Changing a nanobody against a phage tail assembly chaperone

The target is a tail assembly chaperone from an unclassified member of the Caudoviricetes, possibly one domain of it: MASRFKDFGSPAADKTVPLTFRLYGEDFHAVPSIQGKTLMGLVAESSAEDPGESAKMVLGFFDKVLLAESLVRFNELIDSKDKIVPAETLAEIVGWLVEEYSGRPEEQRED

The starting nanobody, numbered sequentially like the target, is: DVQLQASGGGSVQAGGSLRLSCVASQNVSDFILLGWYRQVPGSQRERVALIVFGYTKYAGSVEGRFTISRDNAKNSIYLQMNNLKPEDSAVYYCRAINSESYWGQGTQVTVSS

Predicted starting complex, target first:
């Protein structure tokens, strides 16, 4: 009889280097790989066209992917009154992170 | 799998307009990122315009001249290009990202002075 067992291994165990972006001269670090649950949830919610939901998704994305120290510093930066981060810039950063998390290594090679 | 079909390219004189279209094989509302990119021979593909969670962002060189939009009923995204310049000449590619990244086949835009 065939076994009713399958070991799904350790996918993405070799991805250990955080993604890094710079804003106002400060570096911010995000998880090397986004959780599949997080990505599927974002896809499921992406059909929402309510502006309030769009804003929640952008801000919530950072909560889900920034490493703890970077999240604290990022929230301080975007709450500041003297270093303005436009909404378009927040969306651009999310766009870059999504591009990095969704690409295959061979498709993203620049050589 | 997801297929993206780009069209609407062509030749136009400087100052003219073109509208690019990209039809997806599934609902465009199911993607986290929709965008247009362009490439000239010998250069890296560059981002032109994108939609992420309903927000739009444009490259500085096209802001005010180009408009990205989507039509969920037609499973399409568009790039309206006005006041075209010779430096806008490139192959334009649409892109859609959910759990994976998908590219259209490209459509050539040529702007002559």

All structures and effects on binding described here come from computation, and none has been measured.

The first round applies D30S/Y55R to the starting design, our initial reference. In the nanobody, Asp30 of CDR1 only grazes the target's Val43 and Ser46, while Tyr55 of CDR2 lies against target Ser54, Ala55, Val58, Ala87 and Ala91. The variant ranks far lower, and no reliable binding mode emerges. Trading a ring for a charged chain on that largely nonpolar patch is the likelier cause, though the two changes cannot be separated.

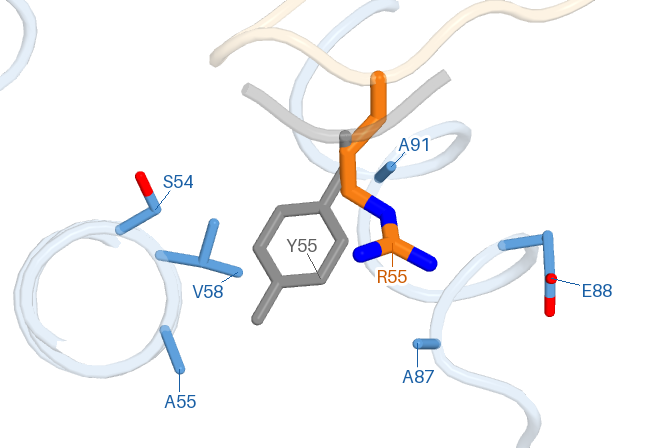
Y55R beside target Ser54, Ala55, Val58, Ala87 and Ala91, with the old side chain gray, the new one orange and the target's residues blue. Each close-up shows one of several predicted models, with close polar atoms joined by dashes; some don't hold up in repeat predictions, and the text doesn't count them.

Next comes I32L/S99G. Ile32 in CDR1 rests on the target's Leu42, Val43 and Val98, and Ser99 in CDR3 brushes its Leu39, Val43 and Ser102. The pair is predicted to bind better and becomes the reference. Leu32 keeps Leu42 and Val43 but gives up Val98, which the nanobody's Leu33 picks up, while its Phe53 reaches target Phe61. Gly99 stays in only light contact. Either change could have helped the loops settle against the helices.

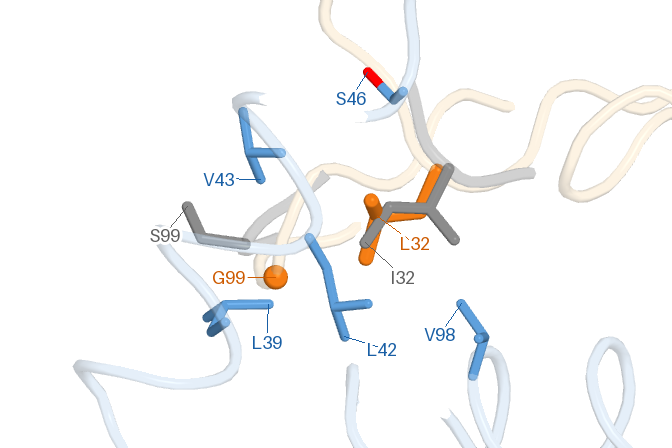
I32L/S99G with target Leu39, Leu42, Val43, Ser46 and Val98.

L32V then shortens the leucine that sits on target Leu42 and Val43. The predicted effect is strongly negative. Valine touches Val43 and Val98 but no longer Leu42, and the contacts of CDR2 shift, with Phe53 gaining target Leu42 and Ser46 while losing Phe61. Valine is probably too small to fill this hydrophobic site.

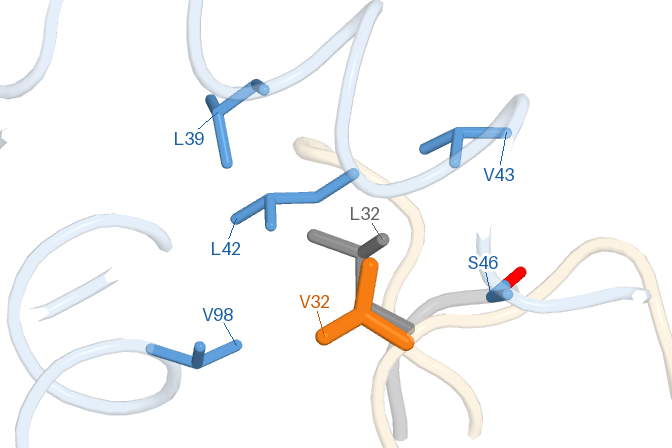
L32V with target Leu39, Leu42, Val43 and Val98.

L32F/R95Y enlarges the same leucine and replaces Arg95 of CDR3, which forms a salt bridge with target Glu99 and a hydrogen bond to the backbone of target Gly103. This is predicted to destabilize the complex severely, and the nanobody cannot be placed with confidence. The phenyl ring may crowd its site, and tyrosine cannot supply the arginine's charge; either might be enough.

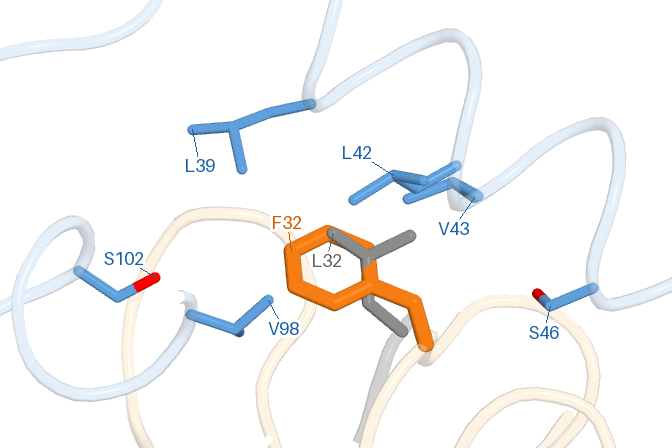
L32F with target Leu39, Leu42, Val43, Val98 and Ser102.

Y55S removes the CDR2 ring that now covers target Ser54, Val58 and Ala91. The design ranks lower. Serine scarcely reaches Ser54 and Ala91, and farther away the nanobody's Ser29 and Asn72 lose their hydrogen bonds to target Ser46 and Glu49. A broad side chain here seems both to bury the patch and to steady the nanobody as a whole.

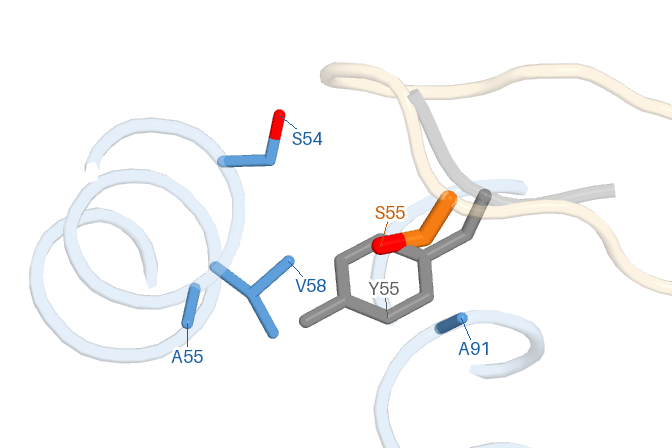
Y55S with target Ser54, Ala55, Val58 and Ala91.

With K57Y, CDR2 gives up a lysine that forms salt bridges with the target's Glu88 and Glu92. The change is expected to enhance affinity and is carried forward. Tyr57 lies against Glu92 and hydrogen-bonds to it, while framework Arg47 gains packing on target Trp96 and Glu99. Exposed salt bridges are often worth little, since water competes for both partners, so a ring that offers surface as well as a hydrogen bond may be the better match.

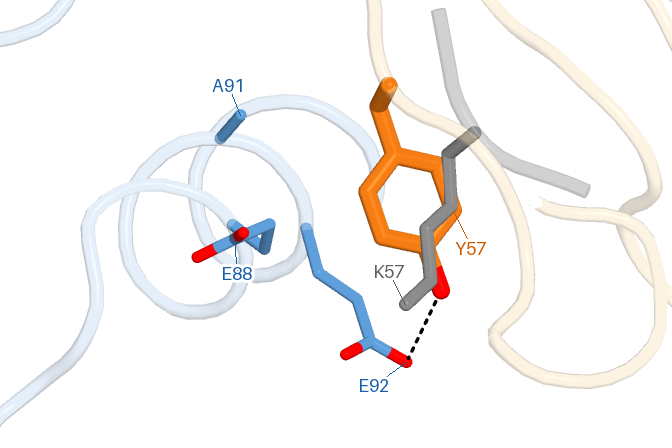
K57Y with target Glu88, Ala91 and Glu92.

V28T alters a CDR1 residue with no lasting contact with the target. The ranking is essentially unchanged, and the reference stays. Threonine makes no steady contact either, and being close to valine in shape, it probably leaves the loop undisturbed.

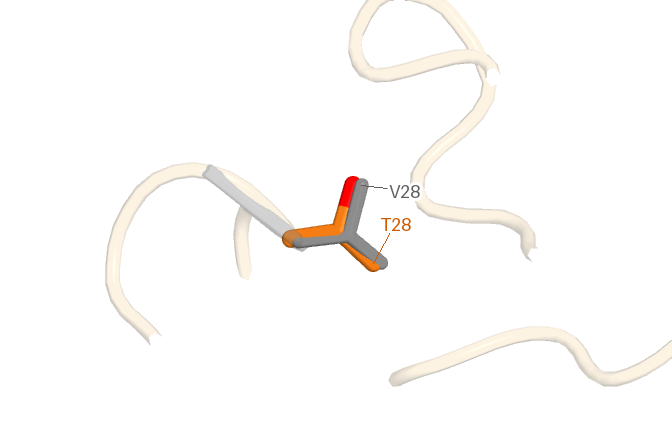
V28T, with no target residue near enough to be drawn.

I97L swaps in an isomer of the CDR3 isoleucine that nestles against target Val98, Glu99 and Ser102. It is predicted to bind far worse, with no trustworthy model of the complex. Size and hydrophobicity are the same, so I suspect shape: moving the branch outward may spoil the local fit or the conformation of the loop.

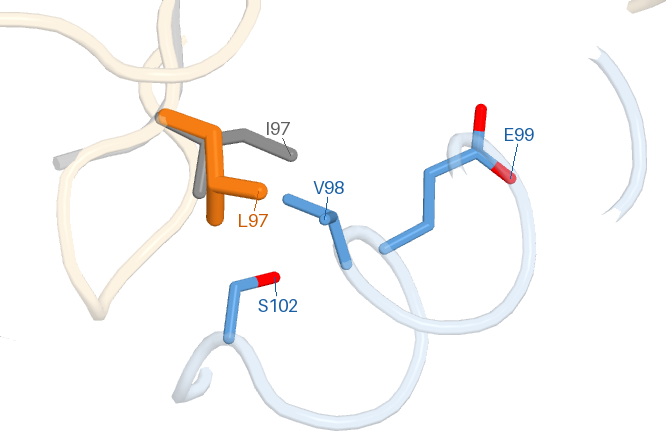
I97L, laid onto the earlier design's pose, with target Val98, Glu99 and Ser102.

In F31I/R95K, the outgoing Phe31 of CDR1 just skims target Ser46, whereas Arg95 both leans on and pairs with target Glu99. A large loss of affinity is predicted. Ile31 still skims Ser46, and Lys95 keeps the salt bridge but not the packing. Arginine's flat guanidinium group may matter beyond its charge, or Phe31 may support the fold of its loop; this round cannot say which.

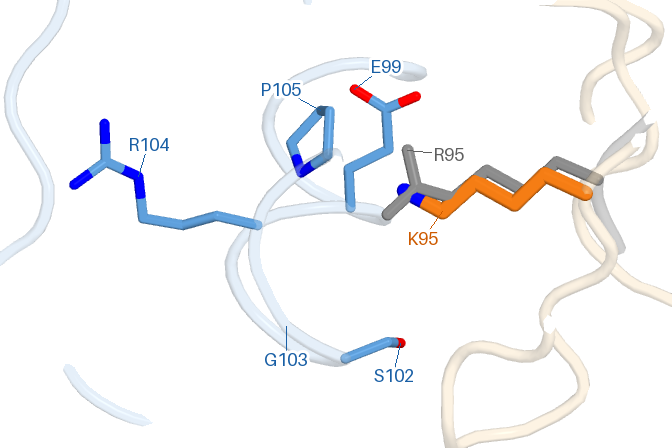
R95K with target Glu99, Ser102, Gly103, Arg104 and Pro105.

S29Q lengthens a CDR1 serine that rests on target Ser47. The predicted effect is neutral, and the change is not kept. Gln29 also rests on Ser47, and the two backbones share a hydrogen bond. That bond needs no particular side chain, which may explain the tolerance.

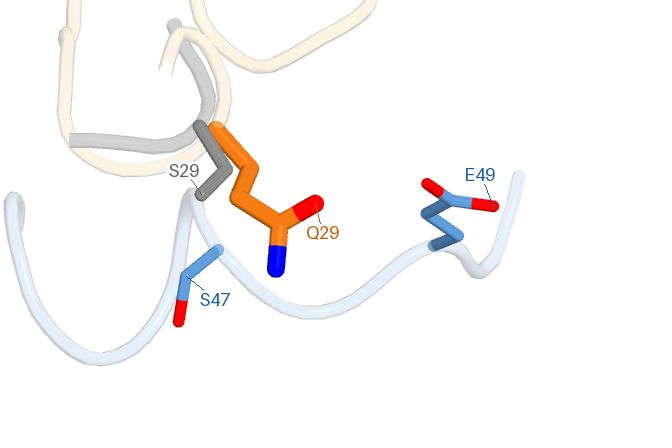
S29Q with target Ser47 and Glu49.

I97Y puts a ring in place of the isoleucine on target Val98, Glu99 and Ser102. It ranks about level with the reference, which is retained. The nanobody shifts, however: Tyr97 keeps only Ser102, framework Tyr37 and Arg45 meet target Pro105, and Leu33 moves from target Gly95 to Glu99. Gains and losses appear to cancel. Since tyrosine is accommodated where leucine is not, bulk alone cannot be the rule here.

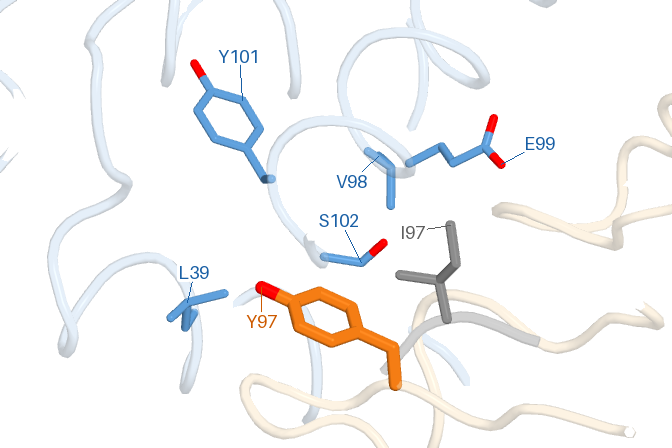
I97Y with target Val98, Glu99, Tyr101 and Ser102.

G54A adds a methyl group to a CDR2 glycine in faint contact with the target's Ser54. The variant is predicted to bind worse. Alanine's contact is just as faint, and the nanobody's Val52 even regains target Gly95, so the contacts do not explain the loss. The turn between Phe53 and Tyr55 may need a backbone geometry that glycine adopts more easily.

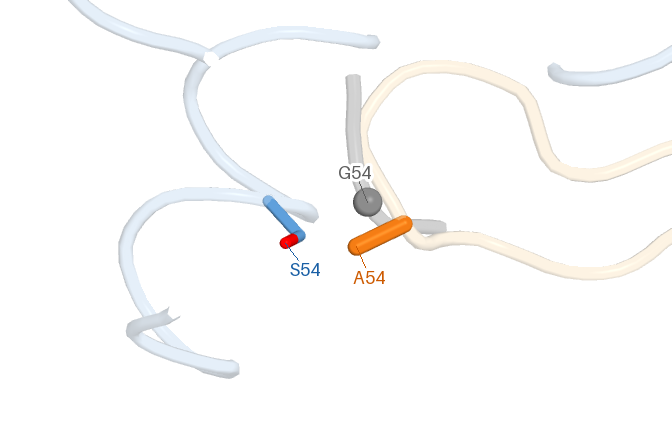
G54A with target Ser54.

G99N/S101H enlarges two CDR3 residues: Gly99, which brushes target Leu39, Tyr101 and Ser102, and Ser101, which brushes target Ser102. Together they are expected to reduce affinity. Neither new side chain gains a firm hold, although His101 comes near target Arg104 and Pro105, and the nanobody's Ile97 loses its packing on Ser102. Extra bulk at one or both positions may nudge the loop off the target.

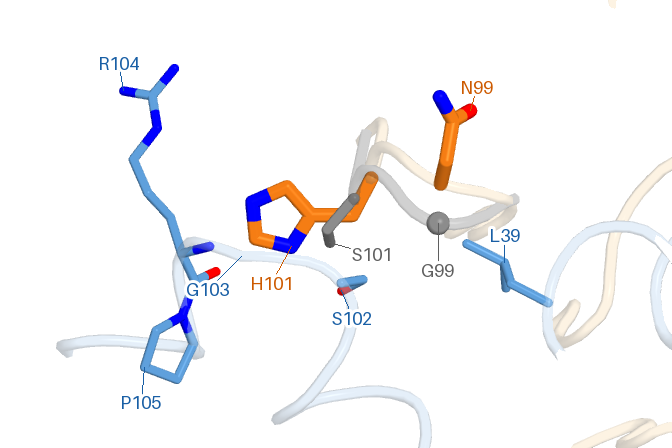
G99N/S101H with target Leu39, Ser102, Arg104 and Pro105.

V52L/I97E combines a change at CDR2 Val52, lightly touching target Val58, Val94 and Gly95, with one at Ile97, seated on target Val98, Glu99 and Ser102. The ranking falls steeply, and no convincing complex forms in the model. A carboxylate between the target's Val98 and Glu99 would face both a nonpolar surface and a like charge, though the larger Leu52 could also contribute.

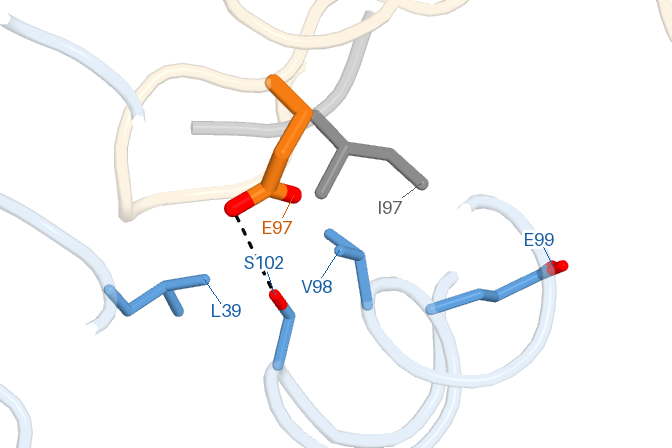
I97E with target Leu39, Val98, Glu99 and Ser102.

L33E places an acid in CDR1 where leucine covers target Gly95 and Val98. The complex is predicted to be much less stable. Glu33 keeps Gly95, loses Val98 and ends up against target Glu99. Lost hydrophobic packing and repulsion between the carboxylates plausibly add together.

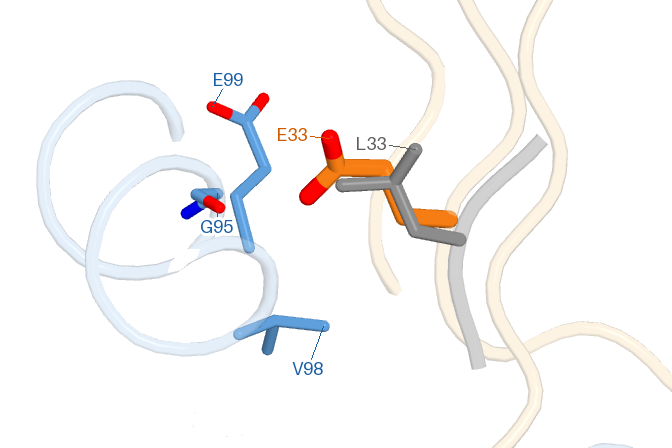
L33E with target Gly95, Val98 and Glu99.

V52W/S101G changes two nanobody residues with only glancing contacts, Val52 near target Val58, Val94 and Gly95, and Ser101 near target Ser102. The predicted effect is heavily negative, leaving the binding mode undefined. Tryptophan probably lacks room so close to the helix, although a second glycine could also loosen CDR3.

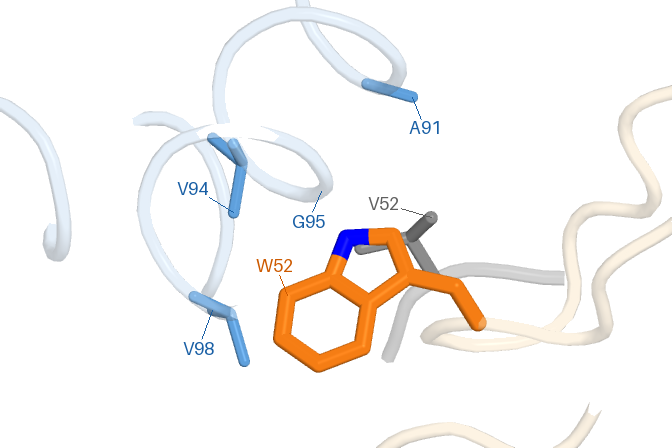
V52W with target Ala91, Val94, Gly95 and Val98.

L32I returns the leucine on target Leu42 and Val43 to the starting residue, now alongside Tyr57 and Gly99. This ranks higher and becomes the reference. Ile32 keeps both contacts and recovers Val98, while the nanobody's Tyr55 and Tyr57 add packing on target Ser54 and Ala91, respectively. Isoleucine seems to bridge the two helices best. That suggests the earlier gain from I32L/S99G came from the glycine, although S99G is never tested alone.

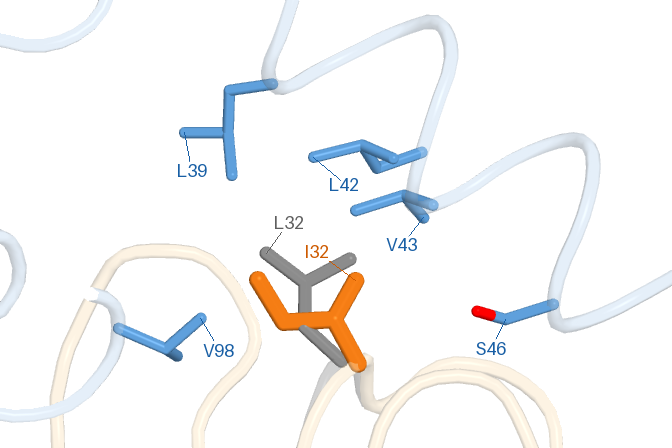
L32I with target Leu42, Val43, Ser46 and Val98.

Y57E replaces the tyrosine that now spans target Glu88, Ala91 and Glu92 and hydrogen-bonds to Glu92. Reduced affinity is expected. Glu57 still touches Ala91 and Glu92, but the hydrogen bond gives way to a close approach of like charges. With tyrosine ahead of both lysine and glutamate, this patch appears to reward a polar ring more than a charge of either sign.

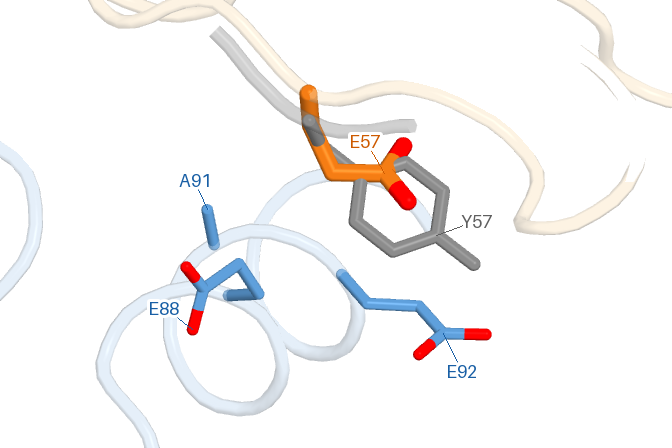
Y57E with target Glu88, Ala91 and Glu92.

L33K introduces a positive charge at the leucine covering target Gly95 and Val98. It ranks far below the reference and yields no dependable placement. Lysine might in principle pair with target Glu99, but both charges fare badly here, which points to a need for nonpolar packing rather than electrostatic complementarity.

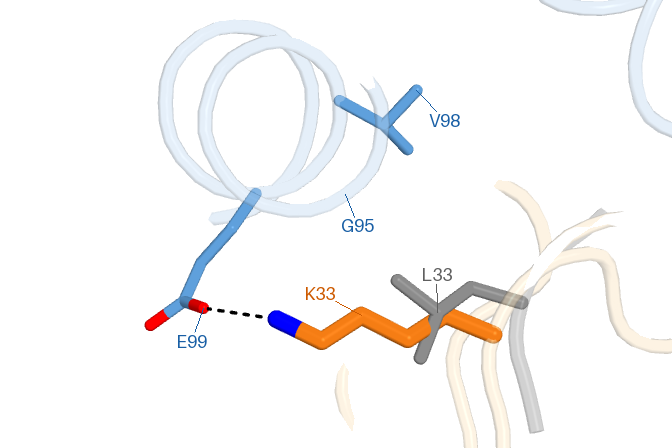
L33K with target Gly95, Val98 and Glu99.

The best design overall is the reference established by L32I, which differs from the start only by K57Y/S99G. It ranks far higher than the starting nanobody, and its interface is predicted with confidence. Its sequence is: DVQLQASGGGSVQAGGSLRLSCVASQNVSDFILLGWYRQVPGSQRERVALIVFGYTYYAGSVEGRFTISRDNAKNSIYLQMNNLKPEDSAVYYCRAINGESYWGQGTQVTVSS

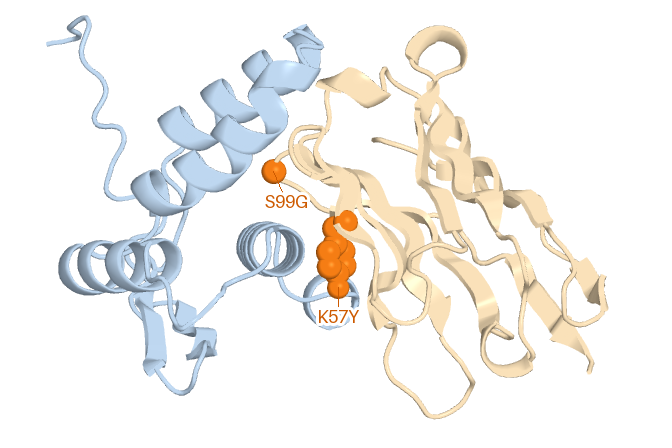
The whole final complex, with the target pale blue, the nanobody pale orange and the side chains that differ from the start as orange spheres.

Against this target, the predictions favor a closely fitted hydrophobic center. The nanobody's Ile32 bridges target Leu42, Val43 and Val98, Leu33 covers Gly95 and Val98, and Ile97 sits on Val98, Glu99 and Ser102. Phe53, never varied, spreads over target Leu42, Met57, Val58, Phe61, Val94 and Val98. Beside this center, tyrosines are preferred at 55, over the target's small helical side chains, and at 57, against its Glu88 and Glu92. Target Glu99 is met by the nanobody's Arg47, Arg95 and Tyr37, and Arg95 is best kept, although it is only ever changed alongside another residue. Glycine is favored at 54 and probably at 99, while 28 and 29 tolerate the changes tried.

The predictions disfavor either charge at nanobody position 33, an acid at 57, and a small side chain at 55. They also caution, less directly, against an acid at 97 and extra bulk at 52. Even conservative swaps, such as valine at 32 or leucine at 97, carry a large predicted cost, so in the hydrophobic center shape appears to matter as much as chemical class.